# Tuning a nanobody against ClpS

ClpS is a bacterial adapter protein that delivers substrates to the ATP-dependent Clp protease. The site in question is mostly loops, with adjoining strand and helix residues, and it mixes hydrophobic side chains with charged ones.

Target sequence: MTITRSEFEYELRELETQPTLKEPGLFQVIMHNDDFTPMEFVVTVLELFFGMERVKAMSVMHEVHAHGRASCGAYSRDVAETKIDQVIEYARRHDHPLLCSVEAL

Starting nanobody: QVQLQESGGGLVQPGGSLRLSCAASGSSISYHYAGWYRQAPGKQREPVAISDTDGIAYYAEPVKGRFTISRDNAQNKVYLQMNSLKPEDTAVYYCWLRNIITGPESWGQGTQVTVSS

Co-folded model of the target and the binder:
């Protein structure tokens, strides 16, 4: 993990501590482009952690490359946090700086 | 809004060295990937090096073994040590940050590096 656990947890708590007048519902997992992670690795991550078929995964990978970012899906907070942790850990283990982040809907 | 200011560029002979510095303001670099890109006249901007928040560095092939990226989170600065410079390293060098929590990028205005006899 390239950030400390406490920094990550703090950012997620800030998203959750917004007034509950709105449903604290779904969060998008956003994948960010970088110039060091191979495109084939991105496709693998999308298939493995987001359950995408290859055609969909390639489409999302191209969106990440073309627009700098793309949504990998919308999930409850706990699921989004888990997916982000899994992706980042997997990427670092393979020596890639691939990054995902969360956005509240 | 993060603002970035590069310095340390200039004219240097082939085989020489330069150290680029990037001062960040508006946010802490501790929450950011930090990096350097470059753009030569008539060419697309290309990656040079990035550093994750733990200081693990990634380098483009043409600069491996010659350039070293580093960061100083306490002073909010990013550095690029450039050794064994070649004429093909001539470019405008841009400092780059990406917020690892929220995702946005920030770019500096660039500093010219010219490697020429």
């Amino acid at each position: 993990m390239t950030i400390t656990r406490s920094e990550f947890e703090y950012e997620l708590r800030e998203l959750e501590t917004q007034p509950t007048l709105k449903e604290p519902g779904l969060f998008q997992v956003i994948m960010h482009n970088d110039d060091f992670t191979p495109m084939e690795f991105v496709v693998t991550v999308l298939e493995l952690f987001f359950g995408m078929e290859r055609v969909k995964a390639m489409s999302v990978m191209h969106e990440v490359h073309a627009h700098g970012r793309a949504s990998c899906g919308a999930y409850s907070r706990d699921v989004a946090e888990t997916k982000i942790d899994q992706v980042i850990e997997y990427a670092r283990r393979h020596d890639h700086p691939l990054l995902c982040s969360v956005e509240a809907l | 809004q993060v603002q970035l200011q590069e310095s340390g560029g200039g004219l240097v002979q082939p085989g020489g060295s330069l150290r680029l510095s990037c001062a960040a303001s508006g946010s802490s670099i501790s929450y950011h990937y930090a990096g350097w890109y470059r753009q030569a006249p008539g060419k697309q901007r290309e990656p040079v090096a990035i550093s994750d928040t733990d200081g693990i560095a990634y380098y483009a092939e043409p600069v491996k073994g010659r350039f070293t990226i580093s960061r100083d989170n306490a002073q909010n600065k990013v550095y690029l040590q450039m050794n064994s410079l070649k004429p093909e390293d001539t470019a405008v060098y841009y400092c780059w940050l990406r917020n690892i929590i929220t995702g946005p990028e920030s770019w500096g205005q660039g500093t010219q590096v010219t490697v020429s006899s």

All structures and binding outcomes here are computational predictions, and none has been measured. Numbering runs sequentially along each chain, without an antibody scheme.

In the starting model, nanobody Y33, P47, I50, Y58 and I100 cover a hydrophobic patch formed by target F36, P97 and L99. Nanobody Y33, Y37 and R98 supply hydrogen bonds around it. Each design is built on and compared with the reference, meaning the best sequence so far.

## 1. D52G

D52G, in CDR2, sharply decreases predicted affinity. The aspartate only grazes target R92, yet with glycine the nanobody cannot be placed reliably. Losing a negative charge near that arginine may matter, as may a floppier loop, but so light a contact does not explain the size of the drop.

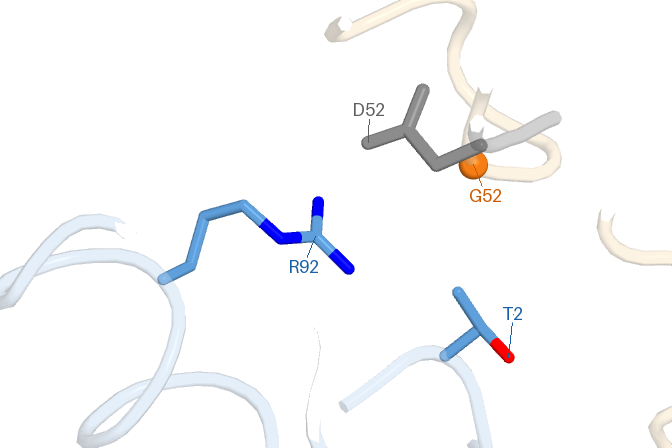
D52G with target T2 and R92, showing the old side chain in gray, the new one in orange and target residues in blue. Throughout, dashed lines are the polar contacts of just the one model drawn; the description keeps to bonds found in a majority of the models.

## 2. I101R

With I101R, in CDR3, predicted affinity increases, and this design becomes the reference. The isoleucine brushes target S101 and V102, whereas the arginine lies near target R77. Like charges should repel, so the contacts do not account for the gain. Possibly this lightly engaged position suits a water-loving side chain.

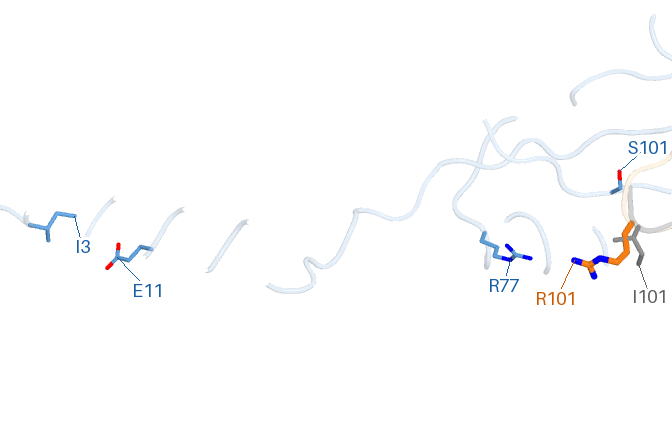
I101R with target I3, E11, R77 and S101.

## 3. A57G

The CDR2 swap A57G decreases predicted affinity and is dropped. Neither residue keeps a lasting contact with ClpS. Glycine allows more backbone motion, which could unsettle the neighboring nanobody residue, Y58.

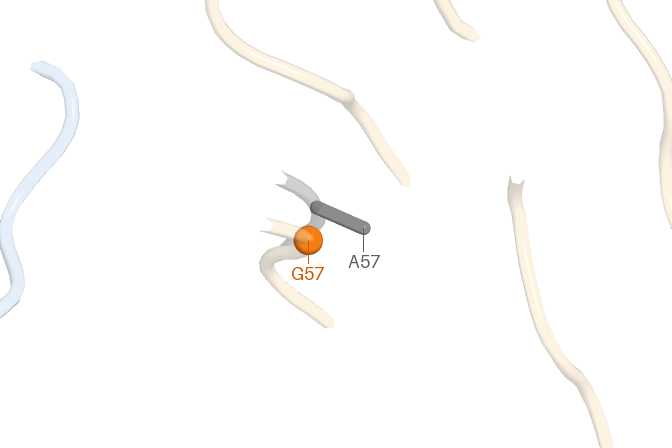
A57G, with no target residue near enough to draw.

## 4. R98K

Predicted affinity decreases with R98K, in CDR3, so arginine stays. Arginine rests against target H32 and L99 and hydrogen-bonds to the backbone of target N33, while lysine keeps only the H32 contact. Elsewhere, nanobody Y58 gains a hydrogen bond to target R92, and nanobody D54 loses its salt bridge to it. Since the charge is preserved, arginine's reach and flat guanidinium group are probably what is missed.

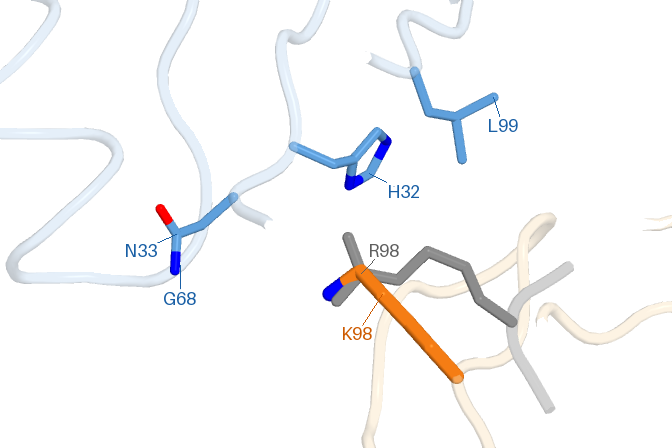
R98K with target H32, N33, G68 and L99.

## 5. A34V

A34V, in CDR1, increases predicted affinity and joins I101R in the reference. Neither alanine nor valine makes steady contact with the target, but the adjacent nanobody Y33 recovers the hydrogen bond to target R92 seen in the starting model. The bulkier, β-branched valine may help position that tyrosine from behind.

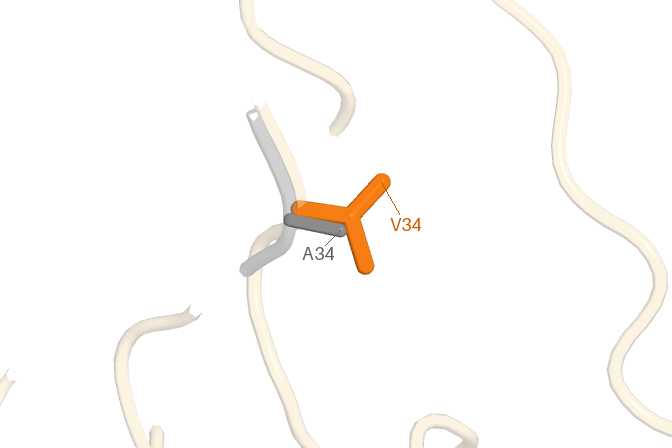
A34V, with no target residue within drawing range.

## 6. R98K

On the reference that now carries V34, R98K again decreases predicted affinity and is not kept. Arginine touches target L99 and bonds to the target N33 backbone, whereas lysine only leans on target H32. The change in CDR1 apparently does not make up for those losses.

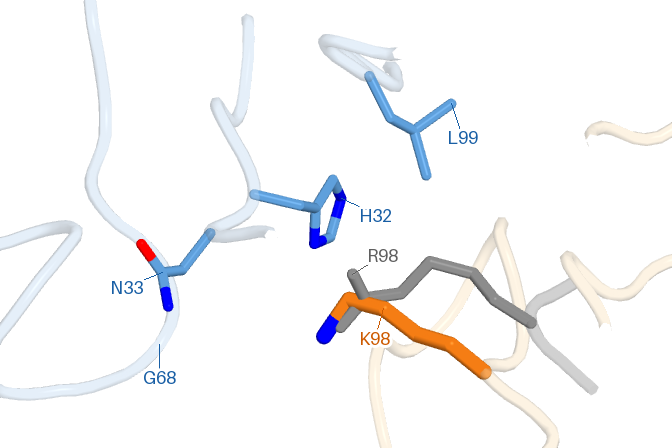
R98K beside target H32, N33, G68 and L99.

## 7. Y58K

Y58K, in CDR2, brings a large decrease in predicted affinity. The tyrosine lies across target F36, D95, H96 and P97, and the lysine variant has no dependable binding mode. A positive charge near target D95 might look attractive, but a thin, flexible chain probably cannot replace the ring's broad surface.

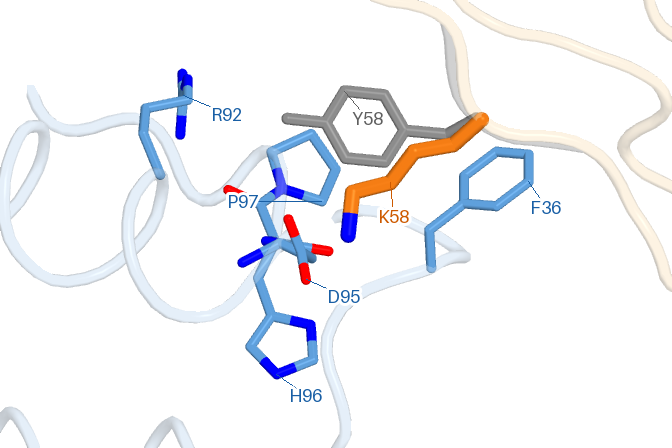
Y58K laid onto the earlier design's pose, with target F36, R92, D95, H96 and P97.

## 8. I50N

Predicted affinity falls steeply with I50N, also in CDR2. Isoleucine sits against target F36 and P97, and with asparagine the modelled complex becomes uncertain. The two side chains are broadly similar in size, so the likely cost is burying a polar amide against nonpolar rings.

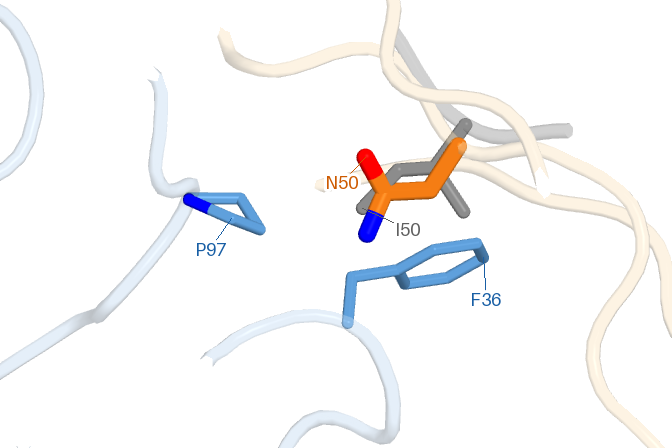
I50N with target F36 and P97.

## 9. R98M

R98M greatly decreases predicted affinity. In the reference, arginine bonds to the backbone of target N33 and contacts target L99, but no convincing arrangement emerges for methionine. It offers a long chain without a charge or a hydrogen-bond donor, which suggests that nonpolar contact alone is insufficient here.

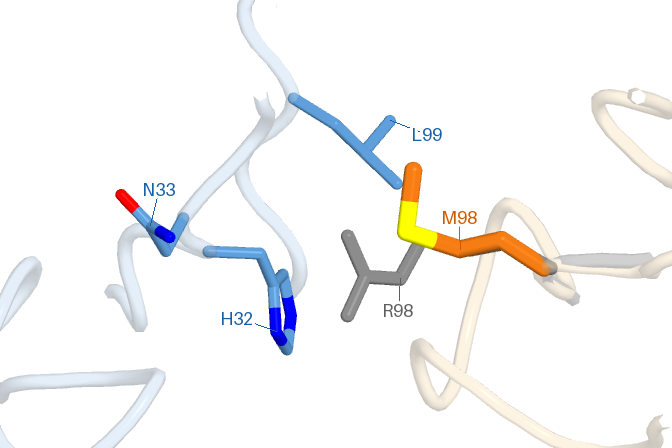
R98M overlaid on the earlier design's pose, with target H32, N33 and L99.

## 10. I50L

I50L leaves predicted affinity essentially unchanged, and the reference keeps isoleucine. Leucine meets target F36 and P97 just as isoleucine does. Taken with I50N, this suggests that hydrophobic character matters more here than where the side chain branches.

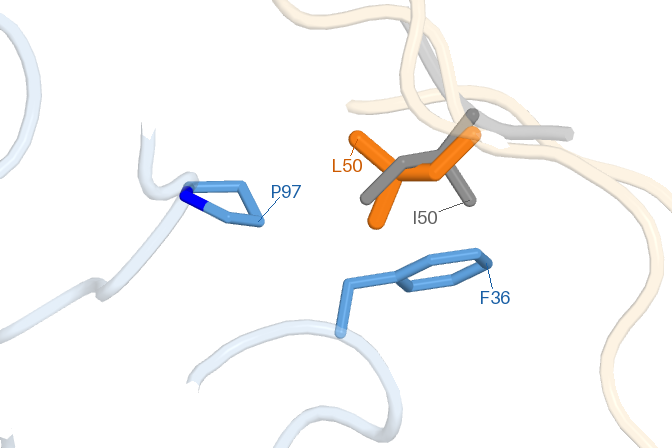
I50L beside target F36 and P97.

## 11. Y58G

With Y58G, predicted affinity decreases sharply. Glycine removes the whole side chain that covers target F36, D95, H96 and P97, and the nanobody's placement becomes unreliable. No charge is added this time, which supports the idea that losing the ring is itself costly.

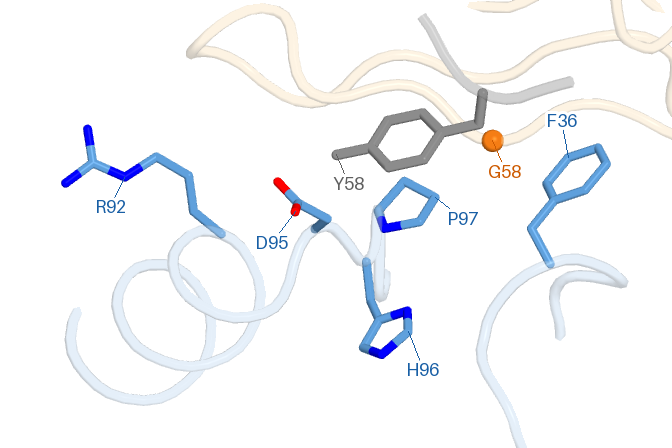
Y58G with target F36, R92, D95, H96 and P97.

## 12. I100V

The CDR3 swap I100V increases predicted affinity and is carried forward with I101R and A34V. Valine is one carbon smaller but keeps isoleucine's contact with target L99. Elsewhere, nanobody Y58 loses its contact with target D95. The smaller residue may let the loop settle more comfortably, although no new contact explains the gain.

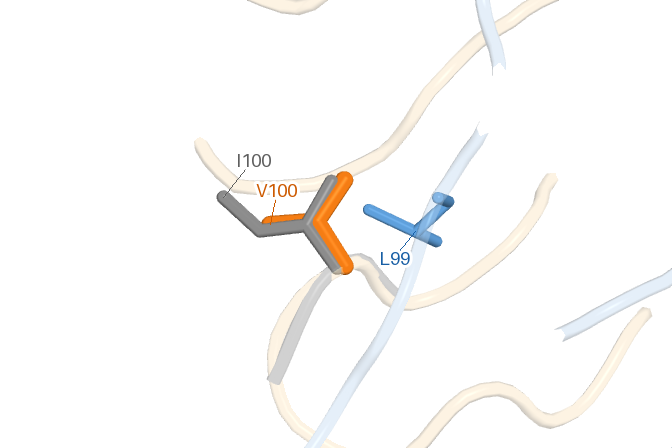
I100V with target L99.

## 13. R98Y

A large decrease in predicted affinity follows R98Y. Arginine fits against target H32 and L99 while reaching the target N33 backbone, and the tyrosine variant yields no trustworthy complex. Tyrosine is also flat and can donate a hydrogen bond, but it is neutral and its rigid ring probably presents the donor in an unsuitable place.

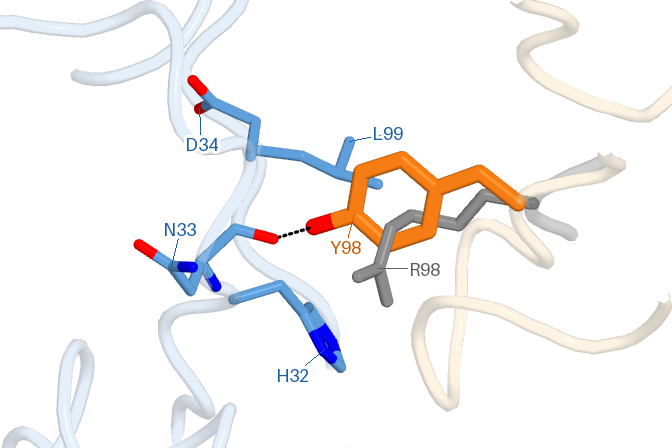
R98Y with target H32, N33, D34 and L99.

## 14. R98K

R98K, now alongside V100, decreases predicted affinity, so the reference stands. Lysine retains target H32 but loses target L99 and the bond to the target N33 backbone. Nanobody Y58 regains its contact with target D95, evidently without compensating. The same result in different backgrounds points to a local preference for arginine.

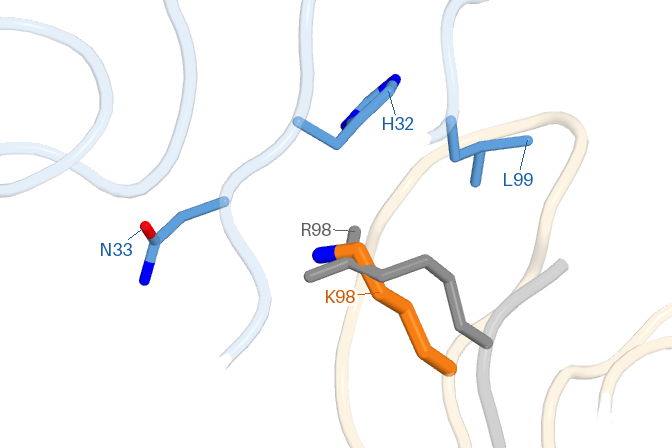
R98K with target H32, N33 and L99.

## 15. N99S

Predicted affinity decreases with N99S, in CDR3, and asparagine is kept. Both residues only skim target L99, so the contacts leave the loss unexplained. Asparagine may help shape the loop between nanobody R98 and V100.

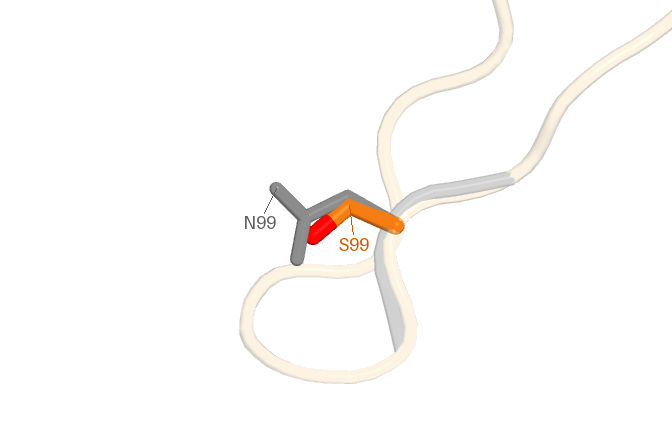
N99S, with no target residue close enough to show.

## 16. Y58V

Y58V causes a steep decrease in predicted affinity. The reference tyrosine covers target F36, H96 and P97, while the valine variant finds no well-defined position on ClpS. Hydrophobicity alone seems inadequate, probably because valine is too short to span this surface.

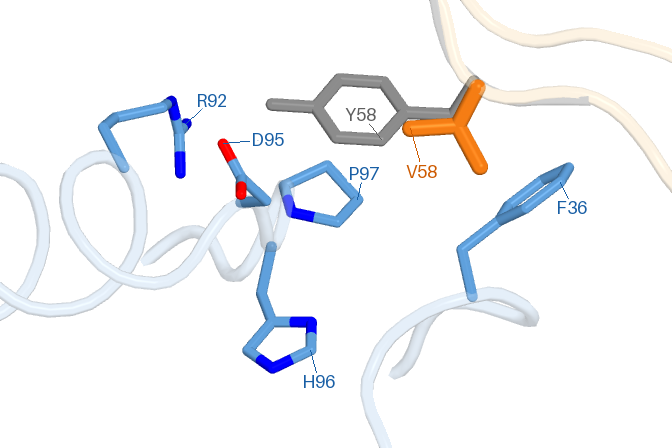
Y58V placed on the earlier design's pose, with target F36, R92, D95, H96 and P97.

## What ClpS wants from a binder

The best overall is design 12, A34V+I100V+I101R. Its predicted affinity is far higher than that of the starting nanobody, and its interface is modelled with confidence.

Final sequence: QVQLQESGGGLVQPGGSLRLSCAASGSSISYHYVGWYRQAPGKQREPVAISDTDGIAYYAEPVKGRFTISRDNAQNKVYLQMNSLKPEDTAVYYCWLRNVRTGPESWGQGTQVTVSS

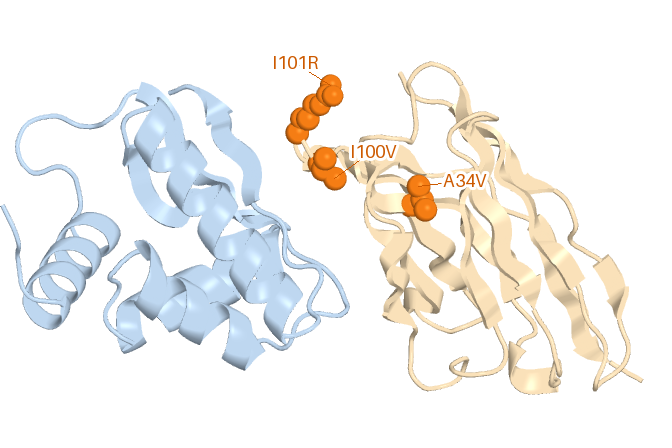
The whole final complex, with ClpS in pale blue, the nanobody in pale orange and side chains that differ from the start as orange spheres.

The predictions favor broad nonpolar coverage of target F36 and P97. That means keeping the aromatic ring of nanobody Y58, with isoleucine or leucine at position 50. At nanobody position 98 they favor arginine, which contacts target H32 and L99 while bonding to the target N33 backbone. Lysine costs less than methionine or tyrosine, suggesting that both charge and geometry count.

Around this core, nanobody D52 forms a salt bridge with target R92 in the final model. Nanobody Y33 hydrogen-bonds to target R92 and the target P97 backbone, and lies against target P97 and L99. From the framework, Y37 bonds to target D35, and P47 meets target D35 and F36. Nanobody Y33, Y37 and P47 are never swapped, so their importance is inferred from contacts alone.

The predicted gains come from beside the main contacts, with valine at nanobody positions 34 and 100 and arginine at 101, although their mechanisms remain uncertain. The predictions disfavor glycine at nanobody positions 52 and 57, a polar amide at 50, serine at 99, and every tested replacement of Y58 or R98.